# Editing a nanobody against the methyltransferase UbiE

The target is the ubiquinone/menaquinone biosynthesis C-methyltransferase UbiE from Eubacteriales: MKVDVKKVKKHWNSVSDSDWYMSLRTDERILKIQENPALAFHPAVFELIKKYMGEVSGKYILLPSSRDNHAAFAFAIMGAKVTSADISERQLENAKTISDRIGLDIEFVCDNTMELEHIKDNVFDLVYTSNGTLSWIDDVTGMYKNIHRVLKNSGYSFMYDVHPFNRPFSGEAWSEPKIIKSYHDVMPDIHWRVQDIINANIMAGLSINELAELPAVDASFWFRHDELIRKSQDELVSINDWTKNPMSALPAWMVLVSKKVSVE

The starting nanobody is: QWQLVESGGGLVQAGGSLRLSCTASGFTISDFHMGWYRQTAGNEREWVALIRSFGTEYYADSVKGRFTISRDNAKNTVYLQMNSLKPEDTAVYYCTATEHGEDRPGLEYWGQGTPVTVSS

Predicted structure:
Amino acid sequence: MKVDVKKVKKHWNSVSDSDWYMSLRTDERILKIQENPALAFHPAVFELIKKYMGEVSGKYILLPSSRDNHAAFAFAIMGAKVTSADISERQLENAKTISDRIGLDIEFVCDNTMELEHIKDNVFDLVYTSNGTLSWIDDVTGMYKNIHRVLKNSGYSFMYDVHPFNRPFSGEAWSEPKIIKSYHDVMPDIHWRVQDIINANIMAGLSINELAELPAVDASFWFRHDELIRKSQDELVSINDWTKNPMSALPAWMVLVSKKVSVE
Amino acid sequence: QWQLVESGGGLVQAGGSLRLSCTASGFTISDFHMGWYRQTAGNEREWVALIRSFGTEYYADSVKGRFTISRDNAKNTVYLQMNSLKPEDTAVYYCTATEHGEDRPGLEYWGQGTPVTVSS
Repeated sequence: MKVDVKKVKKHWNSVSDSDWYMSLRTDERILKIQENPALAFHPAVFELIKKYMGEVSGKYILLPSSRDNHAAFAFAIMGAKVTSADISERQLENAKTISDRIGLDIEFVCDNTMELEHIKDNVFDLVYTSNGTLSWIDDVTGMYKNIHRVLKNSGYSFMYDVHPFNRPFSGEAWSEPKIIKSYHDVMPDIHWRVQDIINANIMAGLSINELAELPAVDASFWFRHDELIRKSQDELVSINDWTKNPMSALPAWMVLVSKKVSVE
Repeated sequence: QWQLVESGGGLVQAGGSLRLSCTASGFTISDFHMGWYRQTAGNEREWVALIRSFGTEYYADSVKGRFTISRDNAKNTVYLQMNSLKPEDTAVYYCTATEHGEDRPGLEYWGQGTPVTVSS
């Protein structure tokens, strides 16, 4: 199975101006991030960033697939030297407009997340791979080899994405869990298992520091946006109660923290 | 309330053709990867074909060149055109809808299935 890079680029260019992405770029949302950059992250992810990186001011940080760029903006607001990469020129253009308007110094690079061919070796203190990235990556080992390449010695790789344990379940699982496909399914859908992600880091020469398995922040994890606006408040509150949604007894998100081992 | 409903199954002679349809309600398929699986009695479900939200098509080796998956987003429907049918294509065919799991899990949704019988 192979991902058609030209179709992926065309797809993301076409959705960048969608109502959903434009709703993420409102002045109100950007102002909230300026006032509190922690809001760009899952709270537990932000704590892990502080634990391993301390202050990020002056640090070199790469986001190899930046999507809505909220994390890139947050890192830059906190004083980091940020490079934001994306295969979609339109996503980068939209992010650059915001960055310029609010005075952030972010380098935007059009690049393939799996190859990072326009990113120099040994530059970054941190590579932050945000949610929604891994489902587009058909060579996860190749991606982590390039993440290793661009990291400084002793630099960190953070991965934050949907936990693979959710993949075997049907869309009704929130009310009644039912396994409808194998966790090991060889279907051409991109369904990286926990072992695939961990082993890709190990094979790339990264040392695993911590794996964290995190709960959902709210009901938006379980429902599409158009479903959310139709749900009652009682339904939305109960969805994170495992006695009402058995899937909430399983981790929603996975974070993997790994380090480029120093050569001494 | 979302639902996937398959239709178009039935009995057909070997060498014949069928076109399966799967219509979604409660959601729009344009944001979904749509697929077909099949299952014979006593066996695991076998993947047959997938069409991604961005249009790329994939086929199992056993059906490549004979089956074609397509989507019509305006009708909220995915199709499986099955040509040059063989007795080993006899199965219950299931439609699926899958998300990639960007900001939420890429859960799969399944139809109830439509039986196809290919007689020799």

The site on UbiE combines helices bearing aromatic residues, including Trp12, Tyr21, Trp136, Phe221 and Trp222, with loops bearing charged ones, including Arg67, Lys181, Asp189 and Arg224. Numbering is sequential along each chain and follows no antibody scheme. All structures and binding outcomes here are model predictions, not laboratory measurements.

Each step edits the running best, initially the starting nanobody, which the model cannot place reliably on UbiE.

## Step 1: Phe54 to Tyr

Binder Phe54, in the second complementarity-determining region (CDR2), has no established contacts. With tyrosine, the design is about as likely to bind, by the model, and the edit is set aside. Tyr54 rests against target Lys7, Val8, His11 and Trp136, though these contacts bring no evident gain.

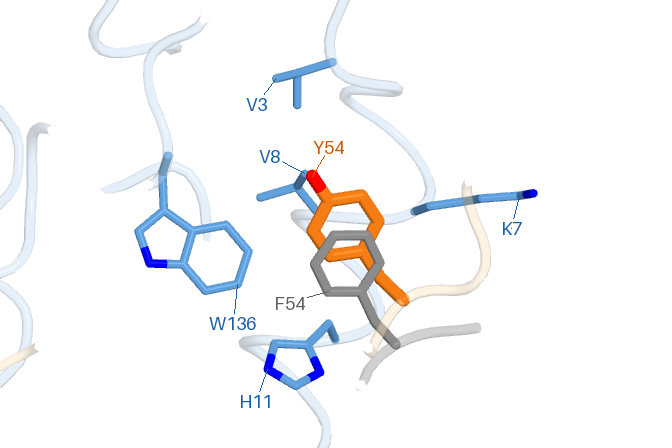
Phe54 to Tyr, with the old side chain gray, the new one orange, and target Lys7, Val8, His11 and Trp136 blue. In every panel, a dashed line is a polar contact in that particular model; a bond that most other predictions lack is treated as absent in the text.

## Step 2: Arg104 to Lys and Tyr109 to Phe

Neither of these binder CDR3 residues has a known partner. Together the edits make the nanobody less likely to bind, by the model, and both are dropped. The pose remains uncertain, and the loss cannot be assigned to either edit.

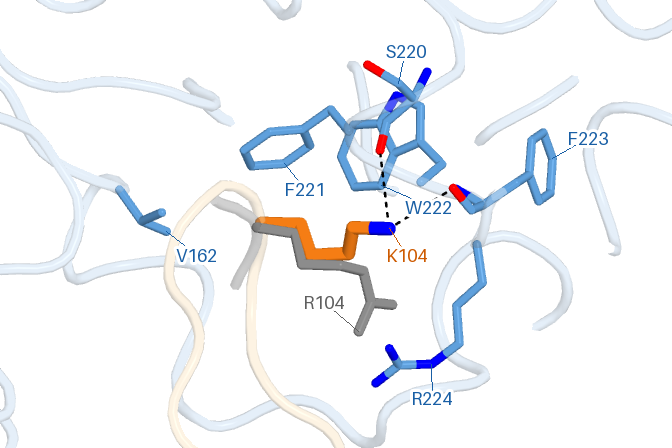
Arg104 to Lys, with target Phe221, Trp222 and Arg224.

## Step 3: Glu102 to Pro

Proline replaces a CDR3 glutamate whose contacts are undefined. Predicted binding is essentially unchanged, so Glu102 stays. Removing the charge and restricting the backbone does not settle the pose.

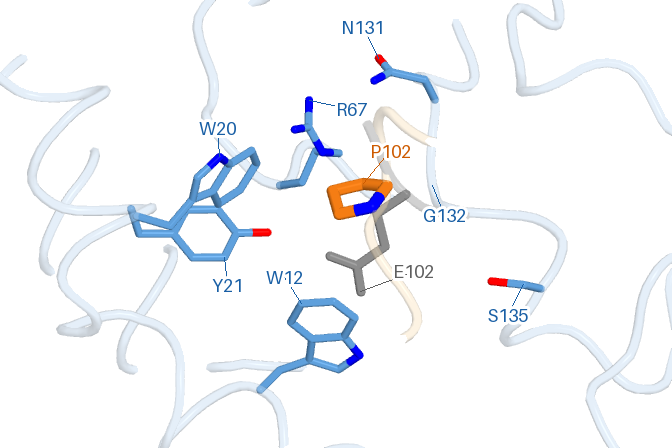
Glu102 to Pro, with target Trp12, Tyr21 and Arg67.

## Step 4: Arg52 to Val

Binder Arg52, in CDR2 and without assigned contacts, becomes a short hydrophobic residue. By the model, binding is less likely, and arginine is retained. Its charge or reach may matter, but no dependable structure shows how.

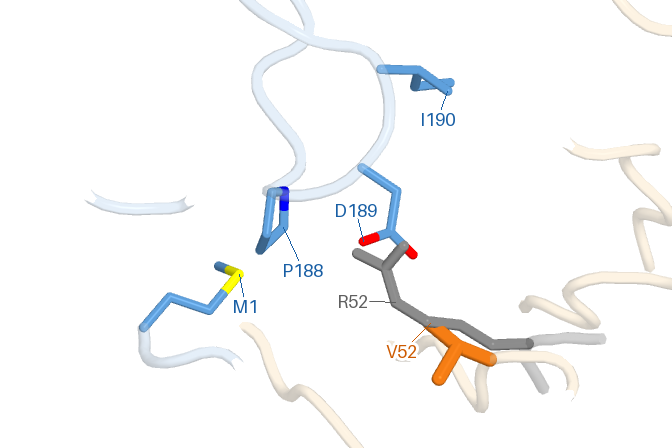
Arg52 to Val, with target Pro188 and Asp189.

## Step 5: Tyr109 to Gln

This edit exchanges a CDR3 ring with no known partner for a flexible amide. The modelled likelihood of binding holds level, and the edit is not kept. The complex stays unresolved, with no sign that the ring is essential.

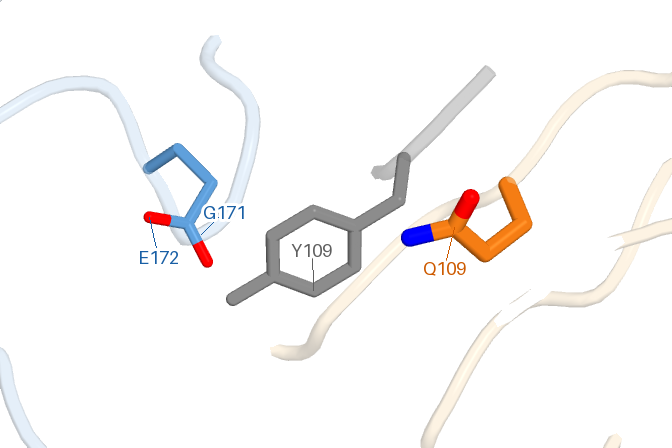
Tyr109 to Gln, with target Gly171 and Glu172.

## Step 6: Leu50 to Asp

Binder Leu50, whose target neighbours are unknown, gives way to an acid in CDR2. The variant is less likely to bind, by the model, and is discarded. Lost hydrophobic surface is a possible cause, although no reliable pose supports it.

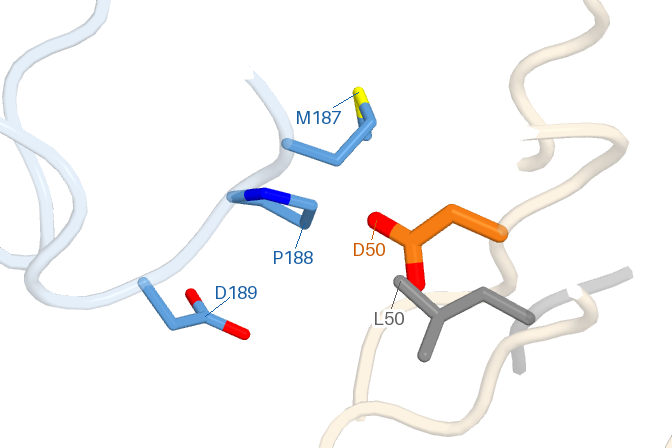
Leu50 to Asp, with target Met187, Pro188 and Asp189.

## Step 7: His100 to Tyr

In CDR3, a larger ring replaces His100, which has no defined contacts. The model finds binding about equally likely, so histidine remains. Tyr100 only grazes target Ser135 and Arg167, perhaps too lightly to help.

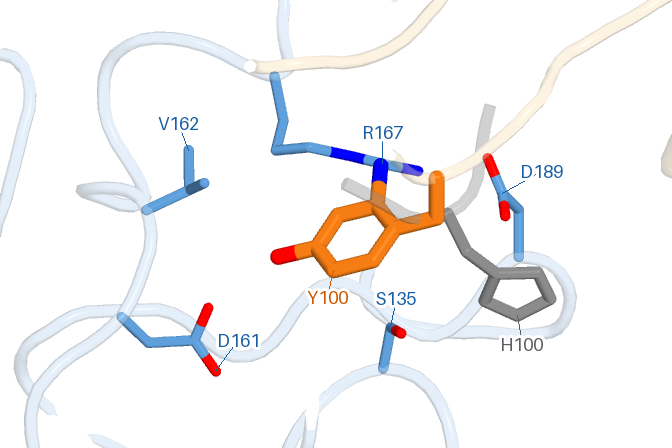
His100 to Tyr, with target Ser135, Arg167 and Asp189.

## Step 8: His100 to Gln

The same binder histidine now loses its ring while keeping hydrogen-bonding groups. The predicted chance of binding hardly moves, and the edit is left behind. No clear pose emerges, and neither replacement suggests a strong preference here.

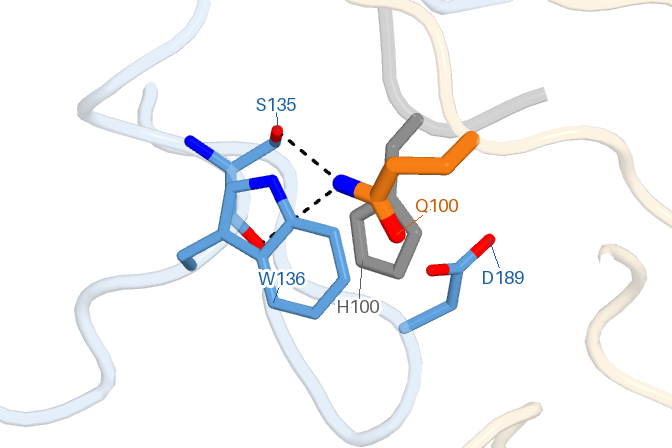
His100 to Gln, with target Ser135, Trp136 and Asp189.

## Step 9: Asp31 to Asn and Glu102 to Leu

These edits neutralize acids in CDR1 and CDR3, both without established partners. The design is about as likely to bind, by the model, and neither edit is adopted. Its placement stays doubtful, so contacts offer no explanation.

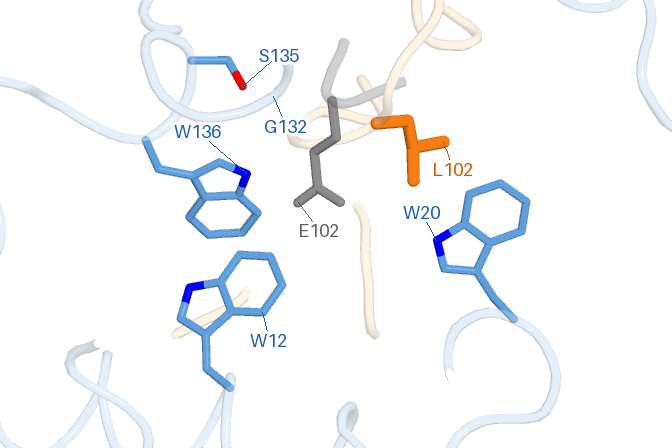
Glu102 to Leu, with target Trp12, Trp20 and Trp136.

## Step 10: Thr56 to Trp

Binder Thr56, with no known contacts, becomes a bulky aromatic residue in CDR2. Modelled binding is much the same, and threonine stays. The added surface finds no dependable place on UbiE.

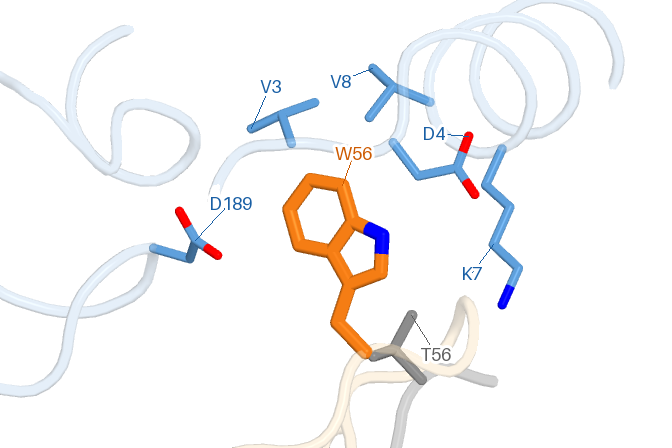
Thr56 to Trp, with target Val3, Asp4, Lys7 and Val8.

## Step 11: Arg104 to Ile

Binder Arg104, still without a defined partner, is now edited alone. Isoleucine leaves the design less likely to bind, by the model, and is rejected. The pose is again uncertain. This loss and the one involving lysine would both fit a preference for arginine itself, beyond its charge.

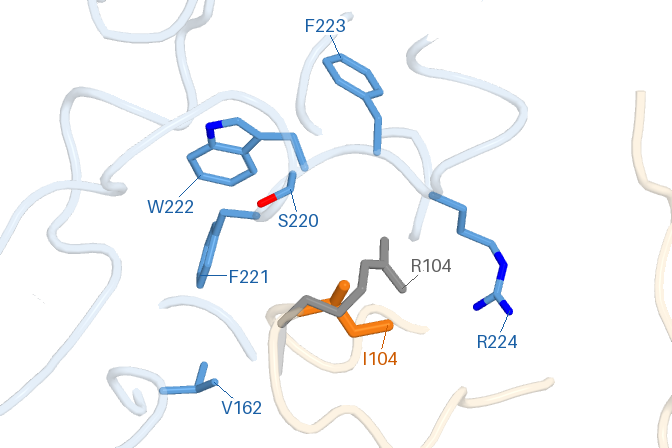
Arg104 to Ile, with target Phe221, Trp222 and Arg224.

## Step 12: Phe32 to Glu

An acid replaces a CDR1 ring with no assigned contacts. The model sees little difference in the likelihood of binding, and the starting nanobody remains the running best. Glu32 merely brushes target Arg224, probably too loosely to benefit from the opposite charge.

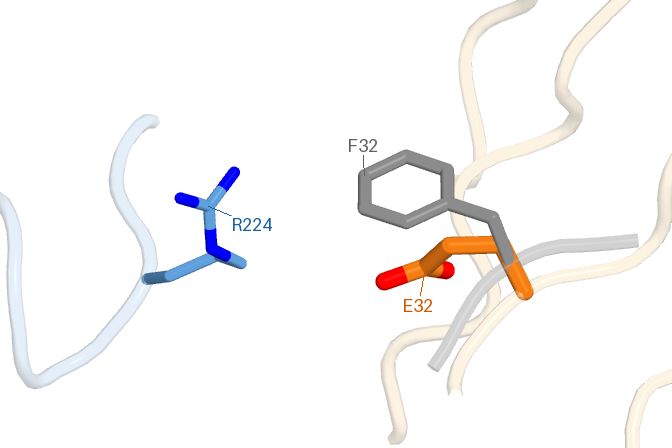
Phe32 to Glu, with target Arg224.

## Step 13: Pro105 to Arg

Binder Pro105 constrains the CDR3 backbone and has no established contacts. With arginine, the nanobody is more likely to bind, by the model, and becomes the running best.

The complex now has a defined pose. Arg105 lies against target Asn166, Phe221 and Trp222 and hydrogen-bonds to the backbone of Phe169 and Ser170. Its own backbone also bonds to that of target Phe221. The gain plausibly reflects both arginine's long, hydrogen-donating side chain and a backbone freed from proline, which lacks an amide hydrogen.

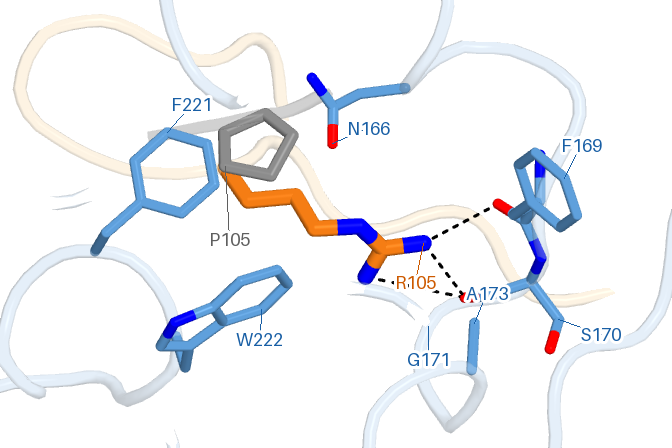
Pro105 to Arg, with target Asn166, Phe169, Ser170, Phe221 and Trp222.

## Step 14: Phe54 to Tyr and Gly106 to Pro

In the running best, binder Phe54 sits against target Lys7, Val8, His11 and Trp136, while Gly106 in CDR3 makes no lasting contact. By the model, the edited design is more likely to bind, and both edits carry forward.

Tyr54 keeps the same neighbours, and Pro106 meets target Val162. Elsewhere, binder Arg52 gains a hydrogen bond to the backbone of target Pro188, and Arg105 reaches target Gly171. Proline may stiffen the loop in a useful shape. Tyr54 alone was neutral, but in a different background, so neither edit can take sole credit.

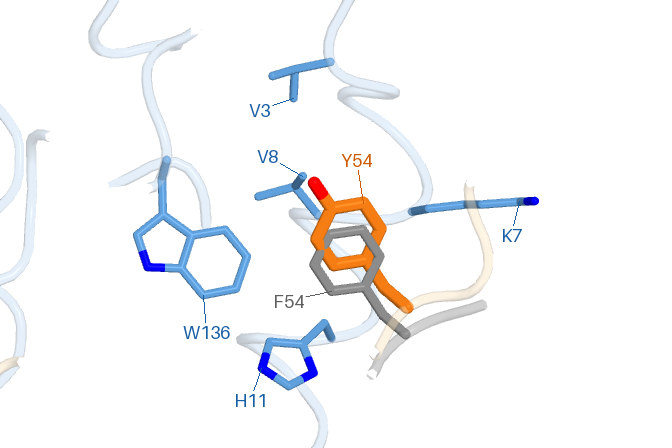
Phe54 to Tyr, with target Lys7, Val8, His11 and Trp136.

## Step 15: His33 to Asn

Binder His33, in CDR1, makes only glancing contact with target Asp189. Asparagine makes binding more likely, by the model, and joins the running best. Asn33 fits against Asp189 and hydrogen-bonds to it, suggesting that the smaller amide positions a donor better than the ring does.

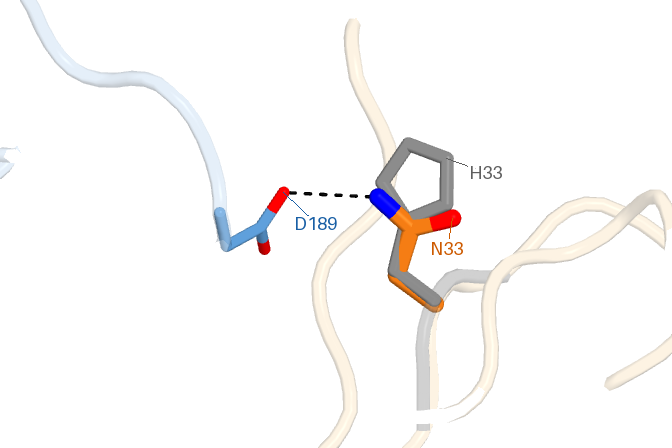
His33 to Asn, with target Asp189.

## The resulting design

The overall best combines His33 to Asn, Phe54 to Tyr, Pro105 to Arg and Gly106 to Pro: QWQLVESGGGLVQAGGSLRLSCTASGFTISDFNMGWYRQTAGNEREWVALIRSYGTEYYADSVKGRFTISRDNAKNTVYLQMNSLKPEDTAVYYCTATEHGEDRRPLEYWGQGTPVTVSS

It is far more likely to bind than the start, by the model, although confidence in its interface is only moderate.

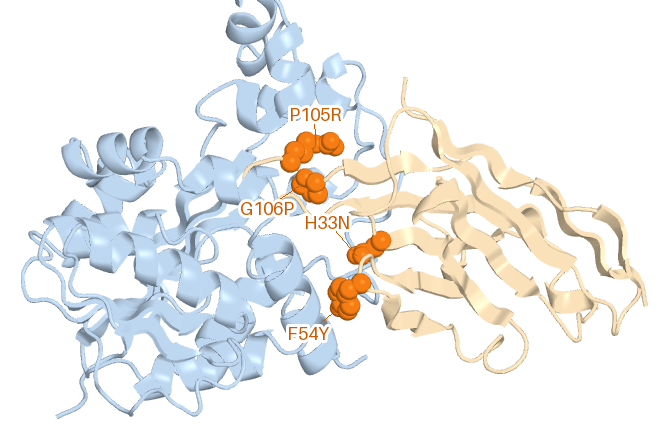
The whole complex, with UbiE pale blue, the nanobody pale orange and the edited side chains as orange spheres.

## What UbiE wants from a binder

The predictions most clearly favor arginine at binder position 105, reaching target Phe221, Trp222 and the backbone around Ser170, and a compact hydrogen-bond donor at 33, facing target Asp189. They also favor the pairing of Tyr54, beside the helix bearing target Val8, with Pro106 against target Val162.

Unchanged residues complete the modelled interface. Binder Arg52 forms a salt bridge with target Asp189, binder Thr98 and His100 hydrogen-bond to that acid, and binder Leu50 covers it and Pro188. In CDR3, Arg104 lies against target Phe221 and Arg224 despite the like charge. Binder Glu99, Glu102 and Glu108 pair with target Arg224, Arg67 and Lys181, respectively, although replacing Glu102 in the starting design makes little difference.

The predictions argue against proline at 105, isoleucine at 104, valine at 52, which cannot form the salt bridge, and aspartate at 50, which might repel target Asp189. Those explanations are tentative, since they draw on a pose these variants never clearly adopt. Overall, the model favors hydrogen-bond donors and positive charge around target Asp189, together with a CDR3 that can engage UbiE's exposed backbone.